# Mutating a minibinder against a PD-(D/E)XK nuclease domain

The target was a PD-(D/E)XK nuclease domain-containing protein from Gammaproteobacteria, shown here as what may be a single domain: MFSPDSSLYPWVMKFIEVTTNMCRKDLLNDISSTFQELGFSESTSSKPMTYLRNVKYPSIFPDKSDYAHFVVHTPMRTIQVVAKFQESSGTAIEKLGYTVMDAARSSYDDYLVVCGGSELLKHDRAIEFLNSYRSSAPKLTAVTVEELASFLGPDLGRHAA

The starting design was a 63-residue minibinder: MPSVDELFERLAAAMSRRYGPAGRALVRLGRRRNDRALADVASEEEKRRWYRENVGPLLEAVE

Structure prediction before any mutation:
Amino acid sequence: MFSPDSSLYPWVMKFIEVTTNMCRKDLLNDISSTFQELGFSESTSSKPMTYLRNVKYPSIFPDKSDYAHFVVHTPMRTIQVVAKFQESSGTAIEKLGYTVMDAARSSYDDYLVVCGGSELLKHDRAIEFLNSYRSSAPKLTAVTVEELASFLGPDLGRHAA
Amino acid sequence: MPSVDELFERLAAAMSRRYGPAGRALVRLGRRRNDRALADVASEEEKRRWYRENVGPLLEAVE
Repeated sequence: MFSPDSSLYPWVMKFIEVTTNMCRKDLLNDISSTFQELGFSESTSSKPMTYLRNVKYPSIFPDKSDYAHFVVHTPMRTIQVVAKFQESSGTAIEKLGYTVMDAARSSYDDYLVVCGGSELLKHDRAIEFLNSYRSSAPKLTAVTVEELASFLGPDLGRHAA
Repeated sequence: MPSVDELFERLAAAMSRRYGPAGRALVRLGRRRNDRALADVASEEEKRRWYRENVGPLLEAVE
């Protein structure tokens, strides 16, 4: 996790946390823009420092495919990225159990859920739920968009020493 | 009177010096969200004033 100076971080976070009429498309755009700010390029092939969109993979259900919103190739690992967005109450929490099962069977090195939308982020319930299941789904991490750059940062550094 | 673009470039640079590329990414995210929030609800002059009032103090605190 990114650990900035605590005296300055609340001021920057207040500016960043301006929430507004965000839709699912905005969440996807914020995610891809963050990849680009970190030096990743959009690609149709698997190369380090690229990301792919809408990558097909086998569903839990027979004869069905699912699509990962992104697959990110860092110099160190491959990451399946799923965007979860909800503004209204309801079934999104029930679908989090499905996400844990999906993450447990992923063929990528890691499985990252980026959560957005006021209802899904309320009281940090979705993120806490998903992150509590790492014993069942070791590849699974859930973050907000604000945390995404800090999550990927260590992969990019020359700090392997 | 720095422009909004100048304010954000200086803030991104300052945050990048303190926190690395993640710091710059956070500044860019914040601008994108605020541009989105202010779209269709504020005139260009109101947007400039809002940014100067809200980003200026952050920049002074970080620099």

The site combined a hydrophobic patch, formed by target L8, W11, V12, F15 and I16, with the acidic target residues D26, D30, E37 and E146. The binder's first and third helices lay against the patch, while its arginine-rich second helix ran past the acids. All structures and outcomes here came from a computational model and remain predictions, unverified by experiment.

Each mutant was made from the best design so far, called the working design, and compared with it.

## R24E and A25G

The double mutant R24E and A25G scored far below the starting design and was discarded. In the binder's second helix, R24 had formed a salt bridge with target E37 and a hydrogen bond to its backbone, while A25 grazed target E37 and A149. The mutant could not be placed reliably on the target. A glutamate facing E37 may have been repelled, and glycine may have loosened the helix, but the two effects could not be separated.

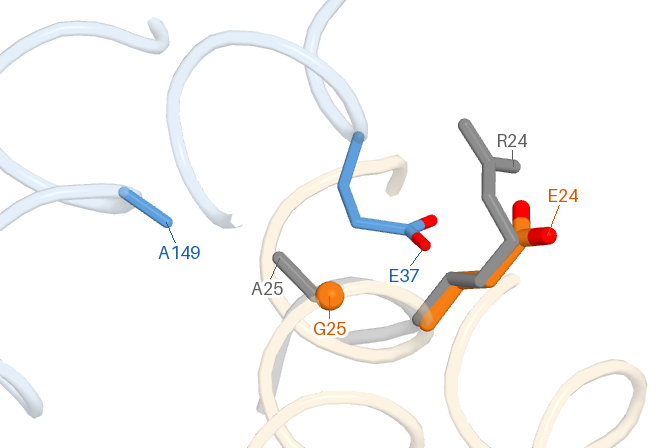
R24E and A25G laid onto the earlier pose near target E37 and A149, with old side chains in gray, new ones in orange and target residues in blue. Throughout, dashed lines are the polar contacts of just the one model drawn; the text counts only contacts that most of the models share.

## G30L

G30L scored level with the starting design and was not kept. The glycine, in the second helix, had only brushed target F15 and I16, whereas leucine reached target W11. Binder A37 gained target T19, but binder M15 lost target V12, L26 lost target I16, and N34 lost its hydrogen bond to the backbone of target F15. Gains and losses may have cancelled.

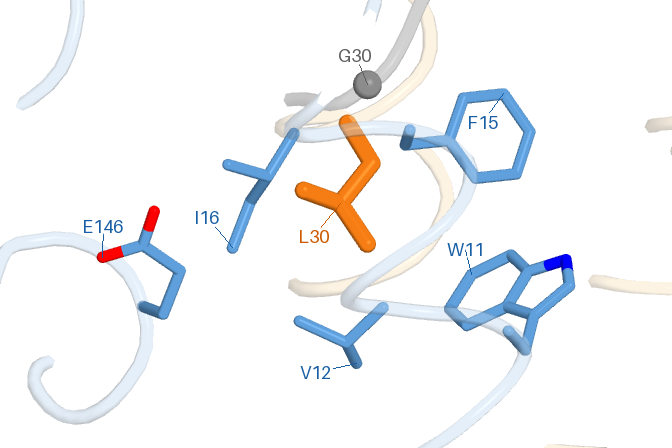
G30L with target W11, V12, F15, I16 and E146.

## D40R

Predicted binding was essentially unchanged by D40R, which was set aside. Neither side chain at this loop position held a steady contact with the target, which probably explains why reversing the charge mattered so little. Elsewhere, binder A61 lost its contact with target W11.

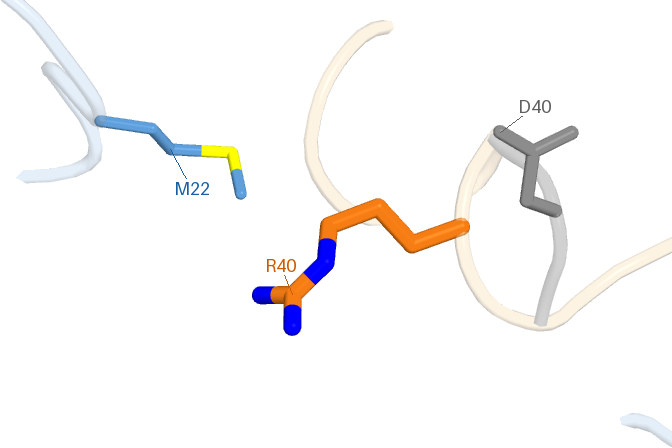
D40R with target M22.

## R32H

R32H was predicted to impair binding and was rejected. From the second helix, R32 had made a salt bridge with target D30 and rested against target S33. Histidine kept only a faint contact with D30. Shorter and mostly uncharged at neutral pH, it was probably a poor partner for that carboxylate.

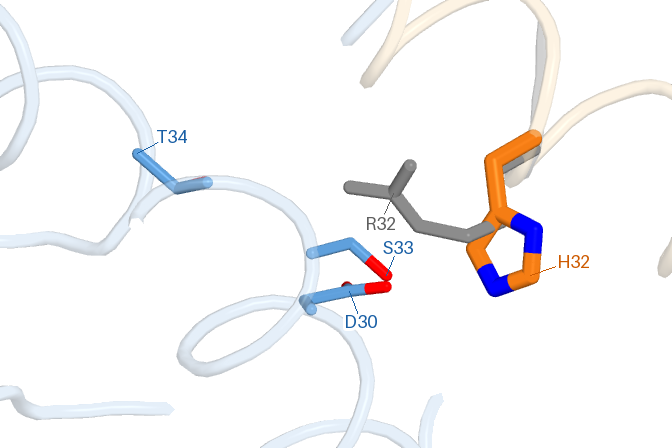
R32H with target D30, S33 and T34.

## M15L and R24Y

Together, M15L and R24Y scored about the same as the starting design, and neither was retained. In the first helix, M15 had sat against target V12, while leucine only skimmed target L8 and V12. Tyrosine at 24 lay against target E37 without the arginine's polar bonds, and binder R32 picked up a salt bridge to E37. The R24 salt bridge therefore seemed dispensable, at least when another arginine could step in.

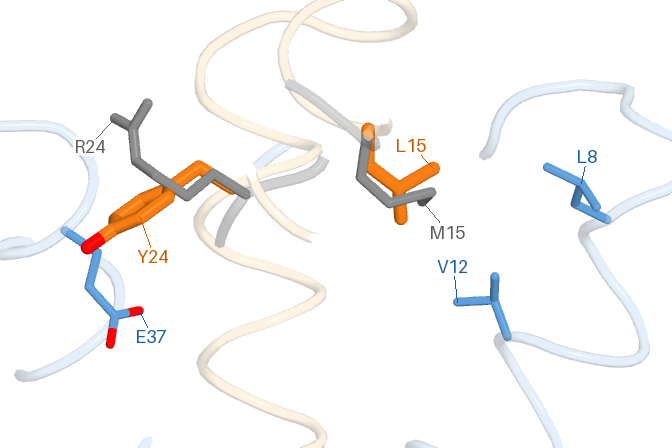
M15L and R24Y with target L8, V12 and E37.

## N34S

N34S made no appreciable difference to predicted binding and was dropped. N34, in the second helix, had hydrogen-bonded to the backbone of target F15 and touched target F15 and V18. The smaller serine made only glancing contacts with those residues and target T19, suggesting that the asparagine's interactions contributed little.

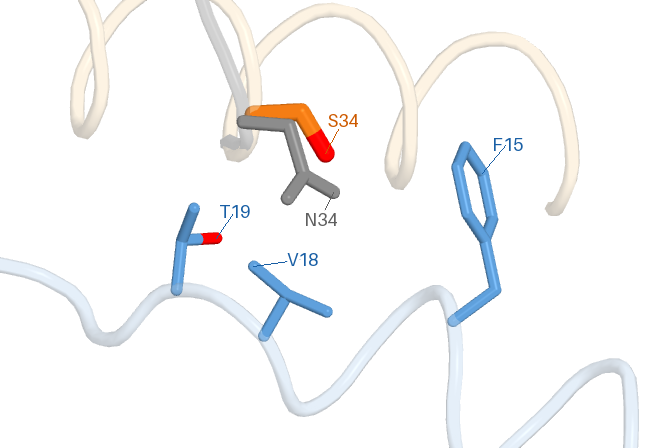
N34S with target F15, V18 and T19.

## R33H

The R33H mutant scored on a par with the starting design, which stayed in place. R33, in the second helix, had formed salt bridges with target D30 and E146 and a hydrogen bond to the backbone of target I16. Histidine replaced these with a hydrogen bond to D30. Binder L26 also lost target I16, and N34 lost its bond to the target F15 backbone. Despite its many contacts, R33 apparently offered little net benefit.

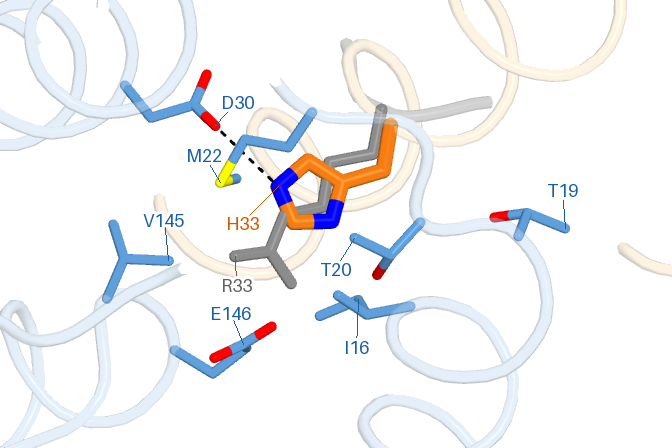
R33H with target I16, T19, T20, M22, D30, V145 and E146.

## R33Q

R33Q scored far above the starting design and became the working design. Glutamine exchanged the arginine's salt bridges and backbone bond for a hydrogen bond to target E146, and the binder shifted on the target. Binder Y19 gained target L8, and L26 moved from target I16 to V12, while M15 lost target V12 and A61 lost target W11.

A compact, flexible amide may have let the binder settle more comfortably. Removing the charge was unlikely to be the whole reason, since histidine had brought no gain, and the contacts alone did not explain the size of the effect.

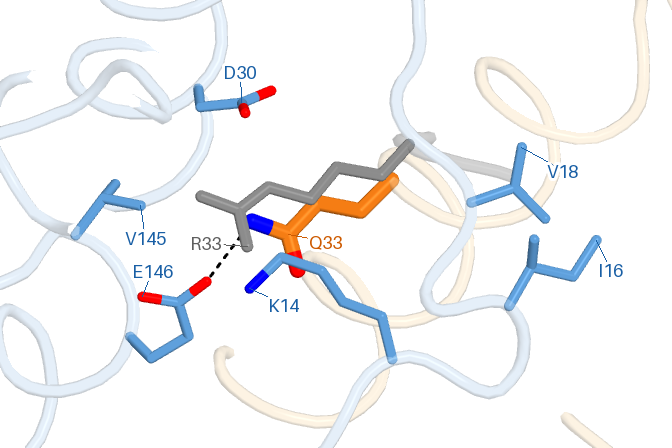
R33Q with target K14, I16, V18, D30, V145 and E146.

## L26F

L26F left predicted binding about where it was and was not adopted. In the shifted pose, this second-helix leucine had touched target Y9 and V12, whereas phenylalanine met target F2, V12, I16 and E146. Binder R32 added a hydrogen bond to target S33, and V62 met target L8. The site evidently had room for a ring, but wider contact brought no advantage.

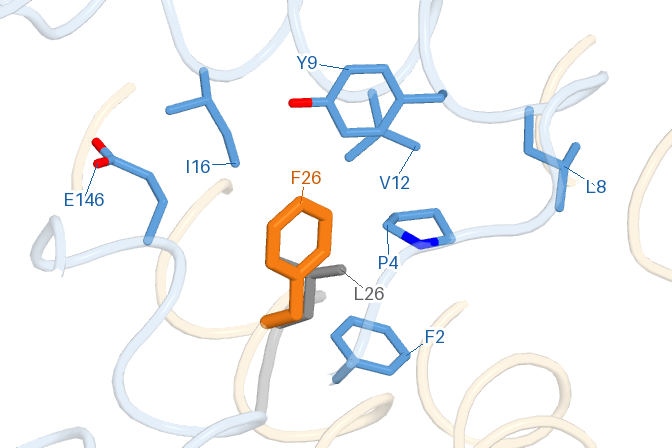
L26F with target F2, P4, L8, Y9, V12, I16 and E146.

## R32L

R32L was predicted to impair binding severely and was discarded. The arginine had still been paired with target D30 and resting on target S33, and without it the model found no dependable placement. Leucine could offer the aspartate neither charge nor a hydrogen bond. Together with R32H, this suggested that the position needed a long, positively charged side chain.

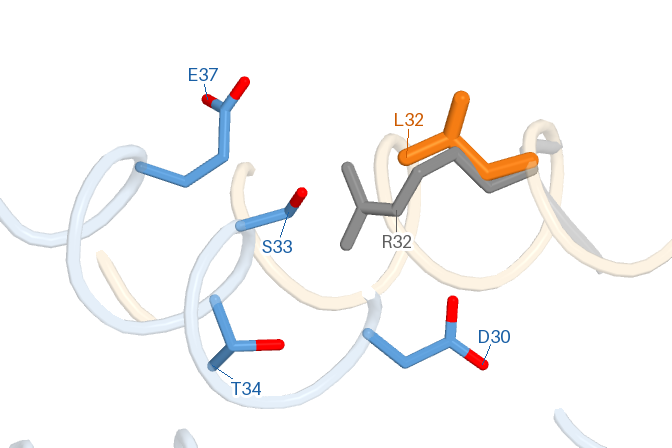
R32L laid onto the earlier pose near target D30, S33, T34 and E37.

## Y19I

With Y19I, the binder scored below the working design, so tyrosine stayed. This first-helix ring had leaned on target L8, whereas isoleucine made no lasting target contact, although binder V62 now touched L8. The shorter, β-branched side chain probably could not span the gap.

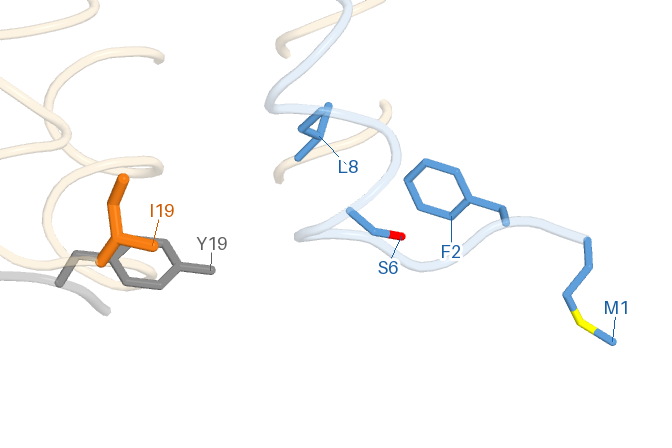
Y19I with target M1, F2, S6 and L8.

## L29Q and R36V

Combining L29Q with R36V gave a mutant that scored far below the working design and was rejected. Both positions lay in the second helix. L29 had nestled against target D30, V145 and E146, and R36 had formed salt bridges with target D26 and D30. The mutant's position on the target was uncertain. Losing a nonpolar anchor, the charge pairs, or both could have been responsible.

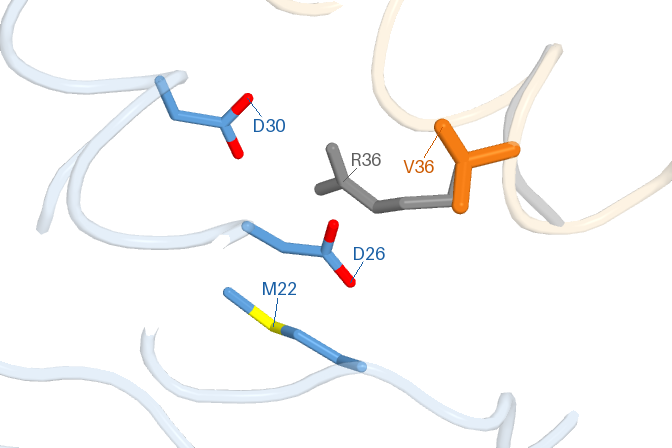
R36V, one of the two mutations, laid onto the earlier pose near target M22, D26 and D30.

## Y19W

Y19W was predicted to impair binding sharply and was not carried forward. Tyrosine had rested on target L8, but no trustworthy complex emerged with tryptophan. The double ring may have been too bulky beside the target's N-terminal residues. Since isoleucine had also fallen short, the position seemed to require a particular shape as well as a hydrophobic surface.

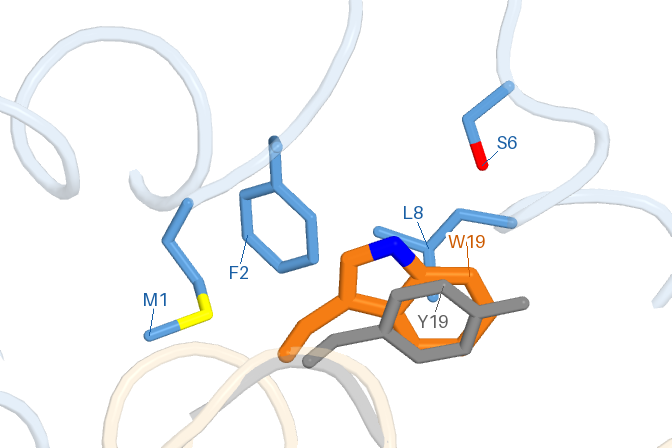
Y19W laid onto the earlier pose near target M1, F2, S6 and L8.

## N54R

N54R scored much like the working design, which was left unchanged. At this third-helix position, asparagine and arginine both lay against target F15, and binder Y19 gained a contact with target P4. The new charge found no partner, which may be why it added nothing.

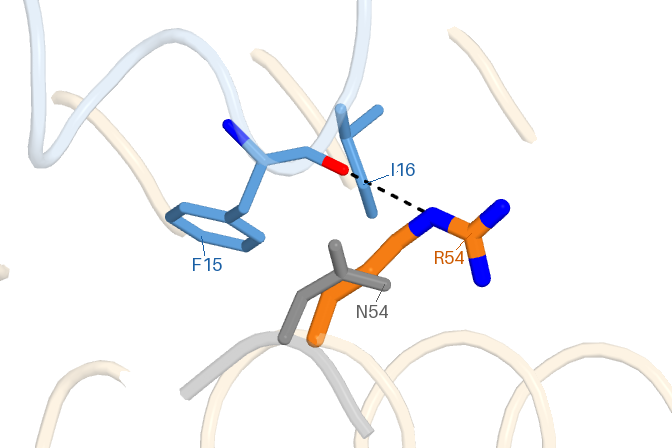
N54R with target F15 and I16.

## G30L and L58M

The pair G30L and L58M was predicted to improve binding, and this mutant became the working design. G30 had only grazed target W11, while leucine pressed against target V12 and F15. In the third helix, L58 had touched target W11, and methionine reached both W11 and F15. Binder L26 traded target Y9 and V12 for F2, Q33 gained target T19, N54 gained target K14, and R32 lost target S33.

Fuller coverage of the hydrophobic patch was a plausible cause. G30L alone had been neutral, but that was before R33Q shifted the pose, and L58M was never tested alone, so neither could take the credit.

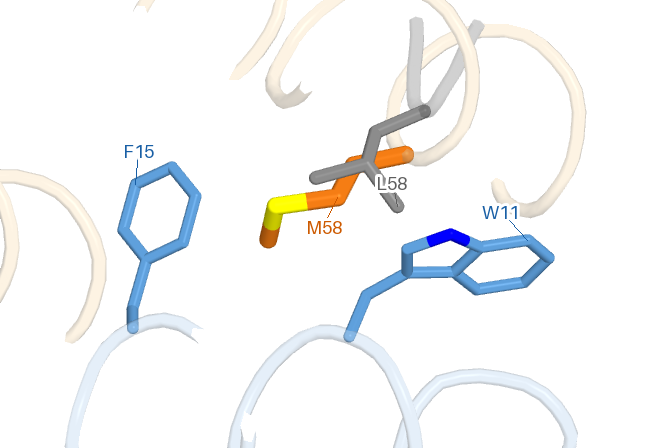
L58M, one of the two mutations, with target W11 and F15.

## L26F and R28Q

Adding L26F and R28Q produced a mutant that scored far below the working design and was discarded. In the second helix, L26 had contacted target M1, F2 and E146, and R28 had lain along target E37 in a salt bridge. The model could not settle on a position for the mutant. The earlier tolerance of L26F pointed toward the lost salt bridge, but the ring might also have been crowded now that position 30 held leucine.

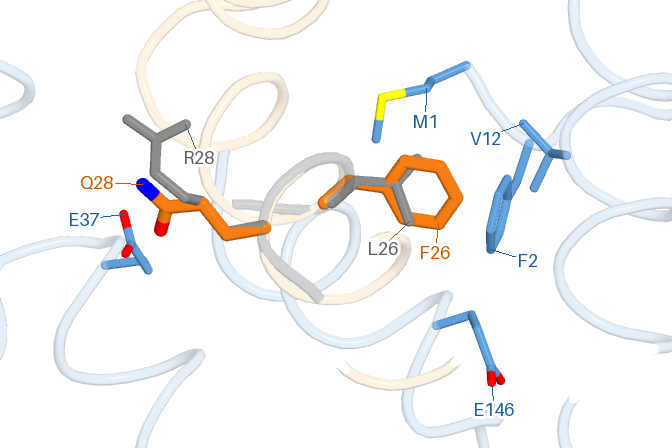
L26F and R28Q laid onto the earlier pose near target M1, F2, V12, E37 and E146.

## The final design

The best design carried G30L, R33Q and L58M, scored far above the start, and had a confidently predicted interface. Its sequence was: MPSVDELFERLAAAMSRRYGPAGRALVRLLRRQNDRALADVASEEEKRRWYRENVGPMLEAVE

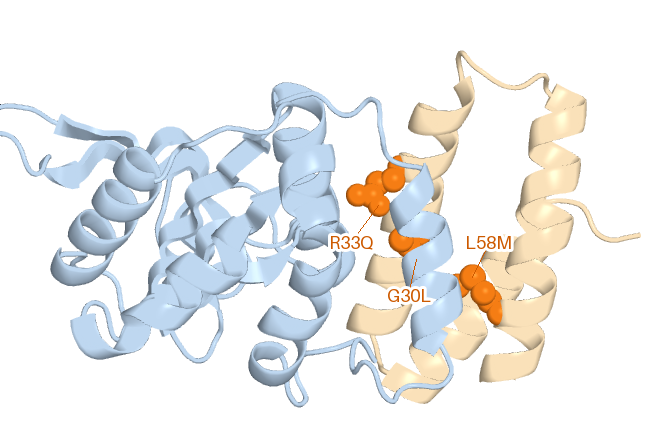
The whole final complex, with the target in pale blue, the binder in pale orange and side chains that differ from the start as orange spheres.

## What this target wants from a binder

The predictions favored nonpolar coverage of the target's hydrophobic patch. Binder F8, L30, W50, V55 and M58 surrounded target F15, with L30 also reaching target V12 and M58 reaching target W11. Beside target M1 and L8, binder position 19 did better with tyrosine than with isoleucine or tryptophan.

Along the acidic surface, the clearest preference was for arginine at binder position 32, paired with target D30. Binder R28 against target E37, R36 against target D26 and D30, and L29 against target V145 also looked worth preserving, although they were changed only in double mutants. More salt bridges were not always better: binder position 33 favored a neutral glutamine, hydrogen-bonded to target E146, over arginine or histidine.

The predictions argued against removing the charge at binder position 32, replacing Y19 with a shorter or bulkier side chain, or combining an acid facing target E37 with a neighboring helix glycine. The substitutions tried at binder positions 34, 40 and 54 made little predicted difference.